Designing a minibinder against DksA

A phenylalanine set among acidic side chains was the most distinctive residue of the site on the target, the RNA polymerase-binding transcription factor DksA from Micrococcales. From there the site ran along a helical surface to an arginine-bearing patch near the C-terminus.

Target sequence: MTSTAPDTATLTSRQRSHFRKRLDDDRTETAELIIRLDADVASFHGSRAGSSVDDEHDPEGPTLAFEQSQASAILEQTRVHLSQIDKALERLEAGTFGSCVTCLRPIPVARLEARPYSTQCVACASVAR

Starting minibinder, 79 residues: GKERREARAARINYYIFHLAKRQLYDIFEVAGNEDDLKKAFKKLIKVLKKKGAPGFDPKFIIKELRKLLKKLIKLLKAQ

Here is the predicted structure of the unmutated complex.
């Protein structure tokens, strides 16, 4: 009856539960943001598509173009973030969460505390290649 | 009208705040030391001040990002 578990023992069961909750909470918030962003982007498209014959009298047109550009960019980044969360949850299920995908050494717990979806240790992330 | 435009701008500014938080986490991911993190943070703040929909006031967002930066500096030193 030893505590020498497989390589996944770099994180305790309590730590894994902590990070799962962090990722679940972030996923919920991110998914809600995507719903709102999708609605705003769709609304901008509908307004810009010009359901009226004469859109030159729409005083909101230039503001909508600016807001559409910003919302679309943020939506795309938010979808990337959701994918990062989902992949981190998959790593939790697979037992590989917390291992650097490049060098296979443990990712420092403080780094995961800041950014639970991190995939690389400090050294590998810093060379970024 | 004006009220609808203001509501959309507020939502866009809220979205910008969430993006800025993620960008700060990404900066932390690749930062090698506290000085690099602080330099990248200053660049993020400059970009943030230029973004924003009409009526954007970055003061609240910058205050919240500074709180996050302090937390990330502690975590950087702990790793």
């Amino acid at each position: 009856m030893t505590s020498t578990a497989p390589d996944t023992a770099t994180l305790t069961s309590r730590q894994r539960s902590h990070f799962r909750k962090r990722l679940d909470d972030d996923r919920t918030e991110t998914a809600e943001l995507i719903i709102r962003l999708d609605a705003d982007v769709a609304s901008f498209h509908g307004s810009r598509a010009g359901s009226s014959v004469d859109d030159e009298h729409d005083p909101e047109g230039p503001t909508l173009a600016f807001e559409q550009s910003q919302a679309s960019a943020i939506l795309e980044q938010t979808r990337v973030h959701l994918s990062q969360i989902d992949k981190a949850l998959e790593r939790l299920e697979a037992g590989t969460f917390g291992s650097c995908v490049t060098c296979l050494r443990p990712i420092p717990v403080a780094r995961l505390e800041a950014r639970p979806y991190s995939t690389q240790c400090v050294a590998c992330a810093s060379v970024a290649r | 009208g004006k009220e609808r435009r203001e509501a959309r701008a507020a939502r866009i500014n809220y979205y910008i705040f969430h993006l800025a938080k993620r960008q700060l986490y990404d900066i932390f991911e690749v930062a090698g030391n506290e000085d690099d993190l602080k330099k990248a943070f200053k660049k993020l703040i400059k970009v943030l001040k230029k973004k924003g929909a009409p009526g954007f006031d970055p003061k609240f967002i910058i205050k919240e990002l500074r709180k996050l930066l302090k937390k990330l500096i502690k975590l950087l030193k702990a790793q």

The binder's helix 1 spanned the site, with R8 against that phenylalanine, target F44, Y15 near the middle, and D26 and E29 at the arginine patch. Helix 3 added contacts around target A114.

Nothing was measured: structures were predicted, and each effect came from comparing their computed interface scores. Every round made replacements in the best design so far, called the reference.

1. With A9H and I12L, predicted binding was improved. Binder A9 had only grazed target E67, whereas the longer, polar histidine hydrogen-bonded to it. Leucine at 12 kept the isoleucine's packing against target E67 and A71 but left F44, and binder L19 gained contact with target I74. The new hydrogen bond was a plausible source of the gain, although the replacements were not separated. Both were carried forward.

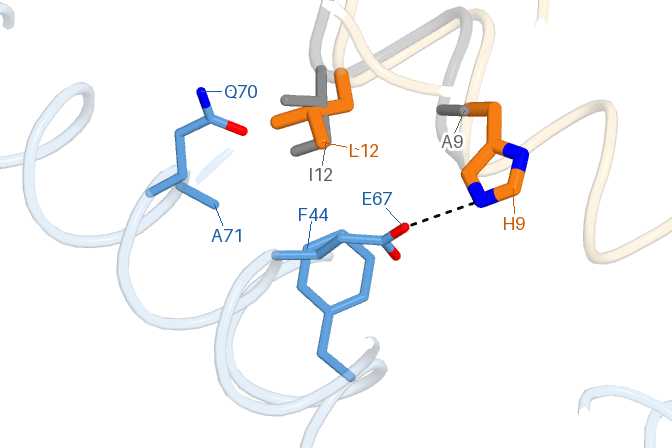
I12L and A9H near target F44, E67 and A71, with old side chains gray, new ones orange and target residues blue. In every panel, a dashed line is a polar contact in that particular model; the discussion ignores those that don't recur across predictions.

2. H9W, Y25L, E29D and A31M left predicted binding essentially unchanged, and the reference stood. Tryptophan, which like histidine has a ring NH, kept the hydrogen bond to target E67. Aspartate at 29 preserved the salt bridges to target R111 and R115 and the hydrogen bond to S118, suggesting that a shorter acid could serve. Leucine at 25 still lay against target R115 but gave up A114.

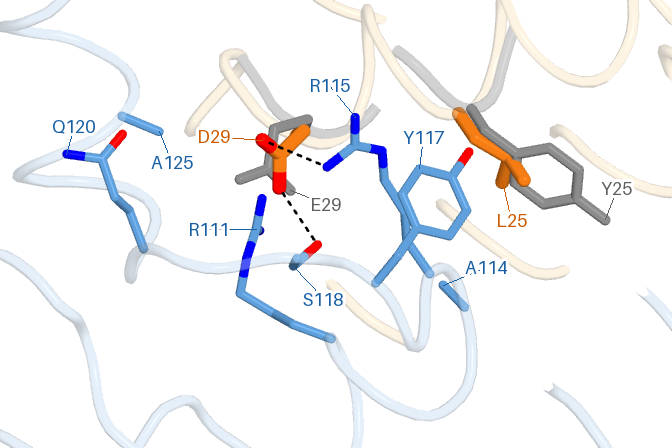
E29D and Y25L beside target R111, A114, R115 and S118.

3. The variant carrying L19F, R22I, D26R and A78S was inferior by the score. Isoleucine at 22 retained target H81 but lost the arginine's hydrogen bond and packing with T78. Reversing the charge at 26 removed a salt bridge and put a positive group near target R115. Either loss could have contributed, while positions 19 and 78 kept much the same contacts.

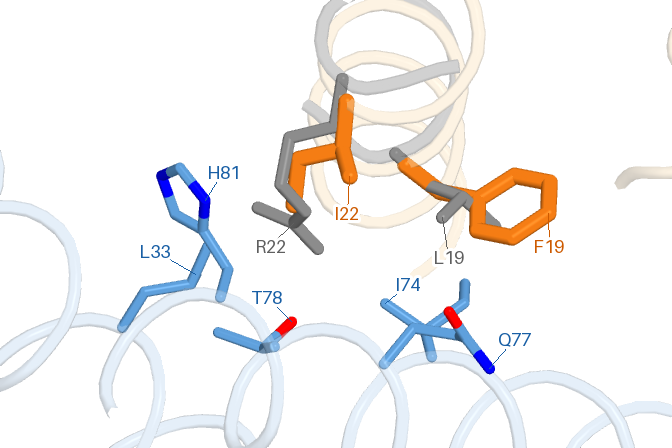
R22I and L19F with target I74, Q77, T78 and H81.

4. After G1S, E3A, H18Q and K51T, predicted affinity stayed about level, and none was kept. Binder positions 1 and 3 had little contact with the target, and glutamine at 18 rested on target L33 as histidine had. Loop residue 51 bonded to target Q70 through its backbone, which probably explained why that bond survived a new side chain.

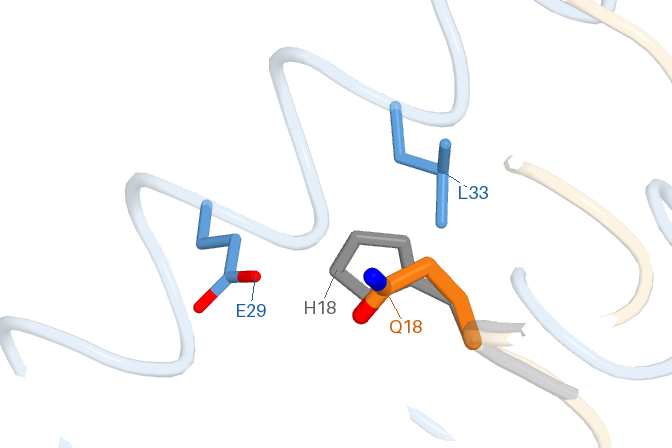
H18Q next to target E29 and L33.

5. R22W with Q79E scored about the same as the reference and was not adopted. The broad indole at 22 covered target L33 as well as T78 and H81, and hydrogen-bonded to H81 instead of T78. The binder's new terminal glutamate formed a salt bridge with target R111, while binder E29 lost its own. Gains and losses may have cancelled.

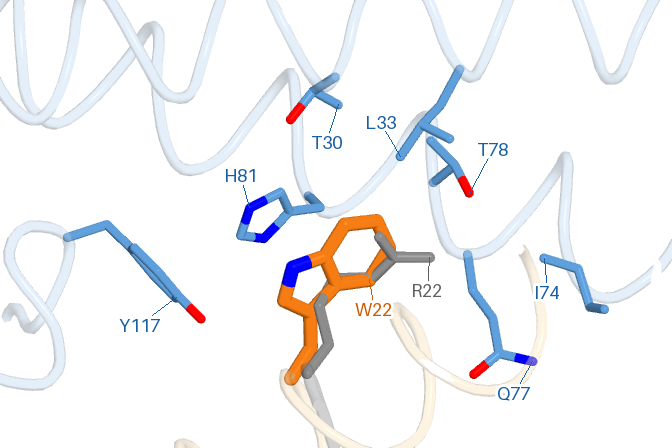
R22W among target L33, T78 and H81.

6. Predicted affinity decreased sharply with R22Q and P54I. Glutamine at 22 hydrogen-bonded to target H81 and Y117 but let go of T78, and isoleucine in the binder's loop gained packing against target T63 and F66. These contacts did not explain so large a drop. Proline restricts the backbone, so its removal may have unsettled the loop.

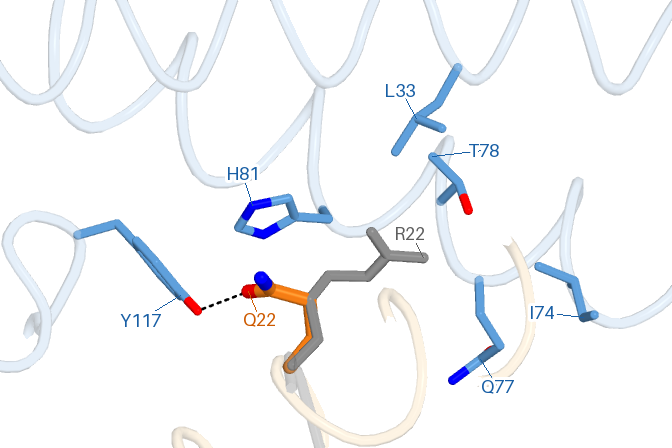
R22Q with target T78, H81 and Y117.

7. H18Q and R22W together reduced predicted binding. Glutamine again lay on target L33, and tryptophan again touched L33, T78 and H81, while binder Y15 lost its packing against target R36. Each replacement had appeared in a neutral round, so their effects seemed to depend on context. Two new side chains meeting at target L33 may have fitted poorly together.

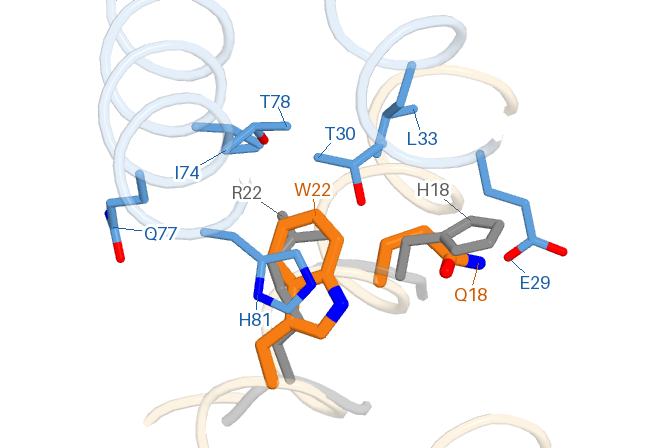
R22W and H18Q around target L33, T78 and H81.

8. R11I and E29Q gave a design far inferior by the score. Isoleucine at 11 still touched target D40 but could not form the arginine's salt bridge. Glutamine at 29 kept the hydrogen bond to target S118, yet lost the salt bridges to R111 and R115. New hydrogen bonds elsewhere apparently did not make up for losing charge pairs in two separate regions, though the cost of each was unknown.

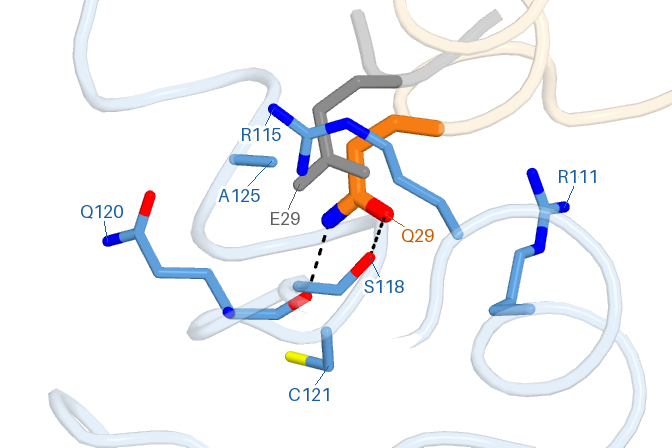
E29Q facing target R111, R115, S118 and Q120.

9. With R8L and Y15K, predicted binding was greatly reduced, and the binder could no longer be placed reliably. In the reference, binder R8 had lain against target F44 and L64 and paired with E67. Binder Y15 had nestled among target L33, R36, L37 and I74 while hydrogen-bonding to D40. A flexible, charged lysine was probably a poor substitute for that ring, but R8L may have shared the blame.

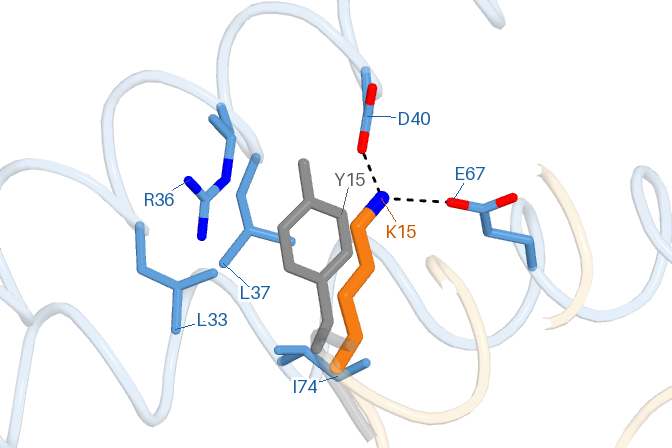
Y15K amid target L33, R36, L37, D40 and I74.

10. R5F, I16V, D26A and P54L brought a large decrease in predicted affinity. Alanine at 26 gave up the salt bridge to target R115, the smaller valine at 16 withdrew from target Q70, and phenylalanine at 5 found no lasting partner. Leucine at 54 reached target F66, but the loop's backbone bond to target Q70 disappeared. The losses of binder D26 and P54 echoed rounds 3 and 6, without isolating either.

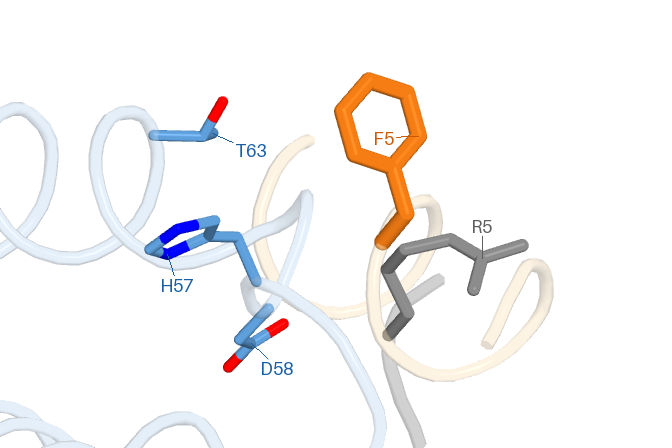
R5F near target H57, D58 and T63.

11. G1H, R8F, Y25V and A31Q produced a design superior by the score. Phenylalanine at 8 traded the arginine's salt bridge for packing against target D40, F44, E67 and A71. An aromatic ring can lie against another ring and the carbon stems of acidic residues, so this was a likely contributor. Valine at 25 kept only target R115, binder D26 gained a hydrogen bond to target Y117, and positions 1 and 31 made no stable contact. All four entered the reference.

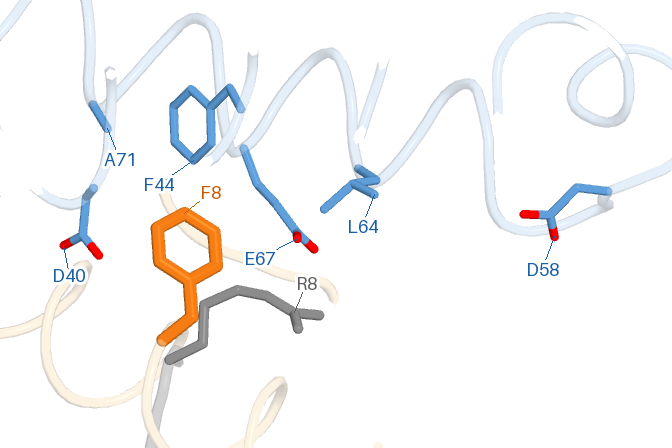
R8F with target D40, F44, E67 and A71.

12. Predicted binding was reduced by F8V and L12M. The small, branched valine reached only target F44, losing D40, E67 and A71. Methionine at 12 added target F44 and Q70 to the leucine's contacts, while the binder's loop lost contacts with target E67 and Q70. The result was consistent with a need for a broad side chain at 8.

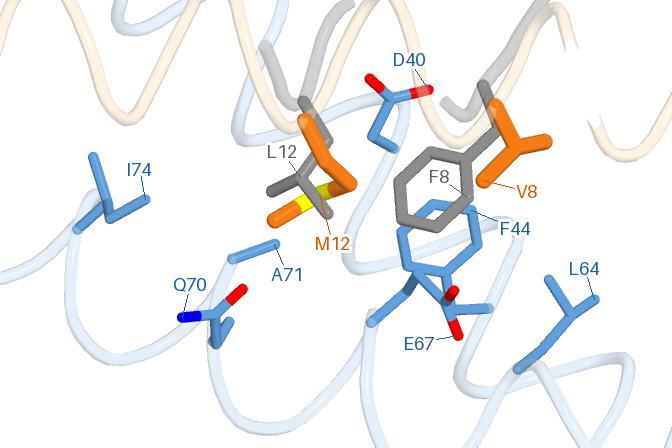
L12M and F8V beside target F44, E67, Q70 and A71.

13. When R22W was combined with E29S, predicted affinity decreased. Tryptophan made the same contacts as in earlier rounds. Serine at 29, short and neutral, still touched target R115 but lost the salt bridges to R111 and R115 and the hydrogen bond to S118. As in round 8, the missing acid was a reasonable suspect, although the tryptophan could not be cleared.

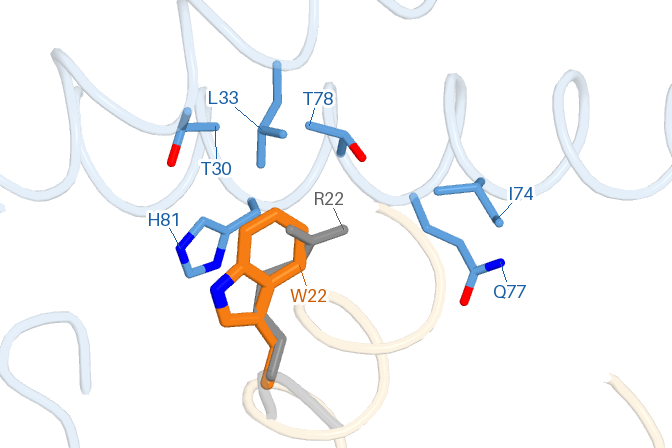
R22W alongside target L33, T78 and H81.

14. Y15W, I16R, L19P and R22V made the design far inferior by the score. No trustworthy pose emerged, so only the old contacts offered clues. Binder Y15, L19 and R22 had formed a stripe along helix 1, meeting target residues that included D40, I74, Q77 and T78. Proline lacks the backbone NH that a helix needs and may have distorted this stripe, while tryptophan lacks the tyrosine hydroxyl.

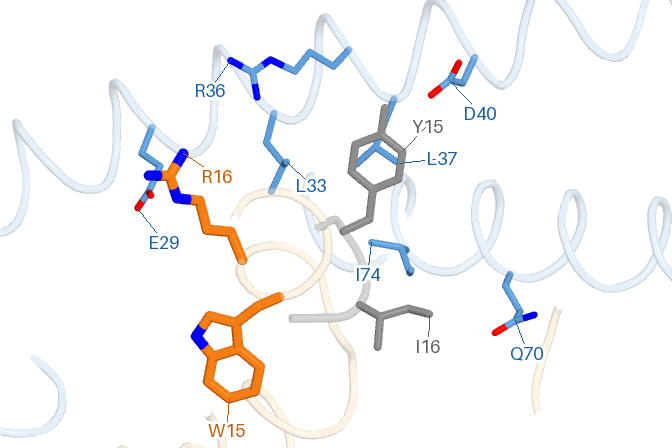
Y15W and I16R, laid onto the earlier design's pose, with target L33, D40, Q70 and I74.

15. F8W, R22M, F28Y and E29D had no appreciable effect on predicted binding, and the reference remained. Tryptophan at 8 covered the same target residues as phenylalanine and added a hydrogen bond to E67. Aspartate at 29 again held the salt bridges, and tyrosine at 28 touched target R111 as well as A114. Methionine at 22 kept target H81 but lost T78, so the bond to T78 appeared dispensable in this combination.

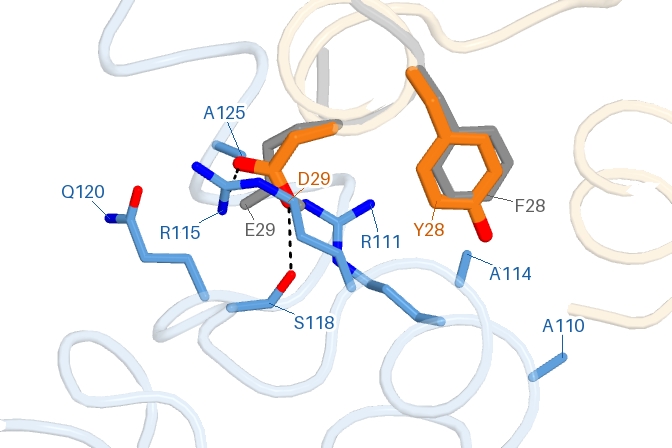
E29D and F28Y near target R111, A114, R115 and S118.

16. Predicted affinity decreased steeply after R22A, K50H, A53V and P54R. Alanine at 22 was too short to do more than brush target H81 and Y117. The binder's loop also came away: positions 53 and 54 lost their packing against target E67 and T63, and binder G52 lost its backbone bond to target Q70. Both regions may have contributed.

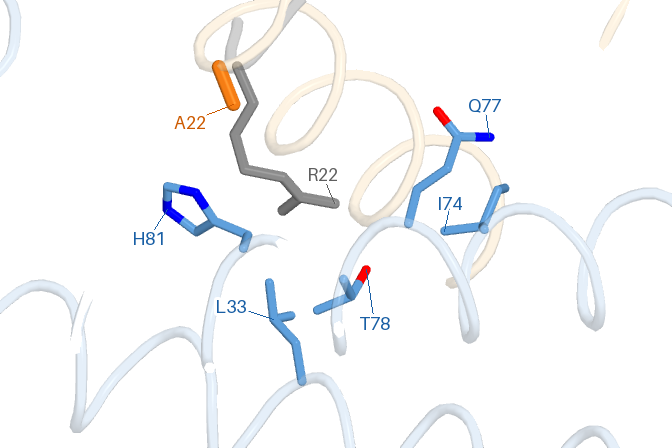
R22A opposite target Q77, T78 and H81.

17. The pair L19I and L75Y was inferior by the score. Both side chains kept their target partners, I74 and Q77 for position 19, and A110, E113 and A114 for position 75 in helix 3. Their neighbours, however, lost contacts: binder R22 left target T78, and binder L72 left target A114. Altered branching or extra bulk may have shifted the fit.

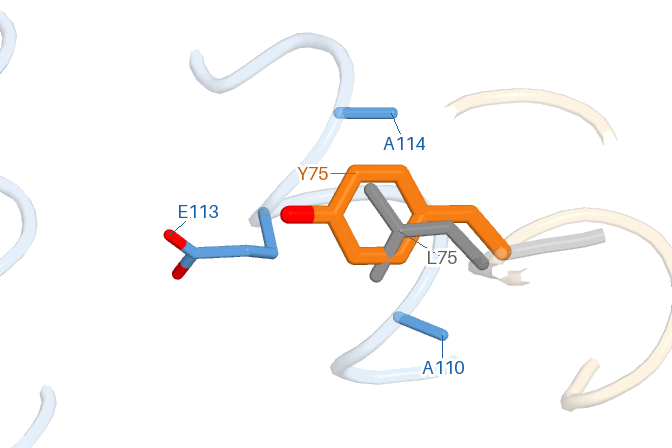
L75Y against target A110, E113 and A114.

18. R11Q, L12A, P54V and L75D greatly reduced predicted binding and left the binder's placement uncertain. The old side chains had supplied a salt bridge to target D40 and packing against target T63, E67, A71 and A114. Aspartate at 75 would also have brought a negative charge toward target E113 and two alanines. Any of these changes could have mattered.

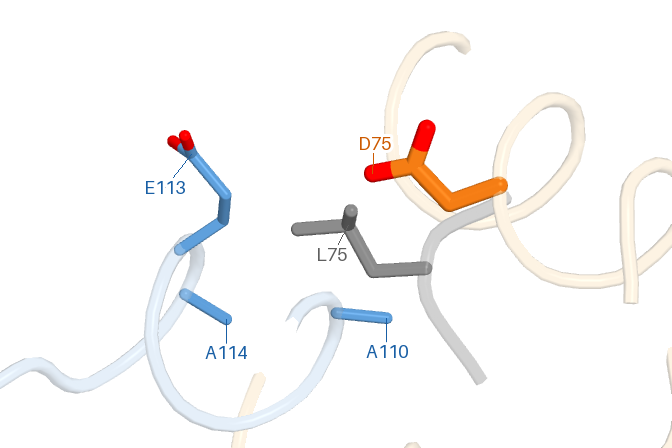
L75D with target A110, E113 and A114.

The best design was the reference from round 11, carrying G1H, R8F, A9H, I12L, Y25V and A31Q. It was far superior to the start by the score, and its interface was predicted with confidence.

Final sequence: HKERREAFHARLNYYIFHLAKRQLVDIFEVQGNEDDLKKAFKKLIKVLKKKGAPGFDPKFIIKELRKLLKKLIKLLKAQ

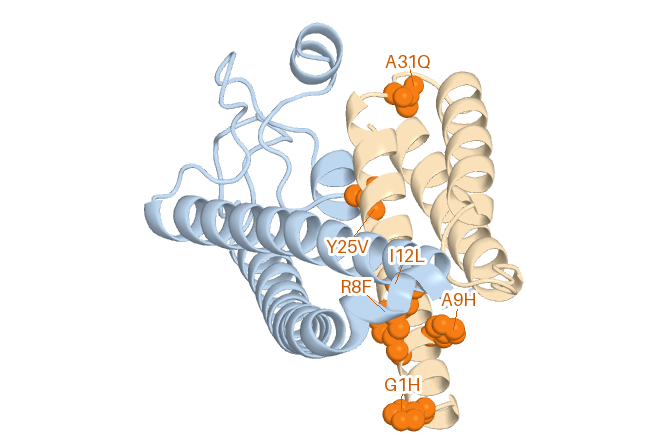
The final complex, with the target pale blue, the binder pale orange and side chains that differ from the start as orange spheres.

Because replacements always came in groups, the target's preferences at single positions remained inferences. The predictions favored a long binder helix with an aromatic ring at 8 against target F44, a hydrogen-bonding ring at 9 for target E67, and leucine at 12. In its middle, the best designs kept Y15 between target L33, D40 and I74, and L19 against target I74 and Q77. Binder position 22 seemed to need a large side chain reaching target H81, with arginine retained and tryptophan or methionine tolerated in some combinations.

The predictions also favored complementary charges: binder R11 for target D40, binder D26 for target R115, and either acid at binder 29 for target R111 and R115. Leucine at 75 suited the alanine-rich target surface at A110 and A114, whereas binder positions 1, 25 and 31 accepted varied side chains. The changes to avoid, as judged by predicted binding, were removing those charges, shrinking 8 or 22, replacing Y15, L19 or L75, putting proline into helix 1, and taking it out of the loop at 54.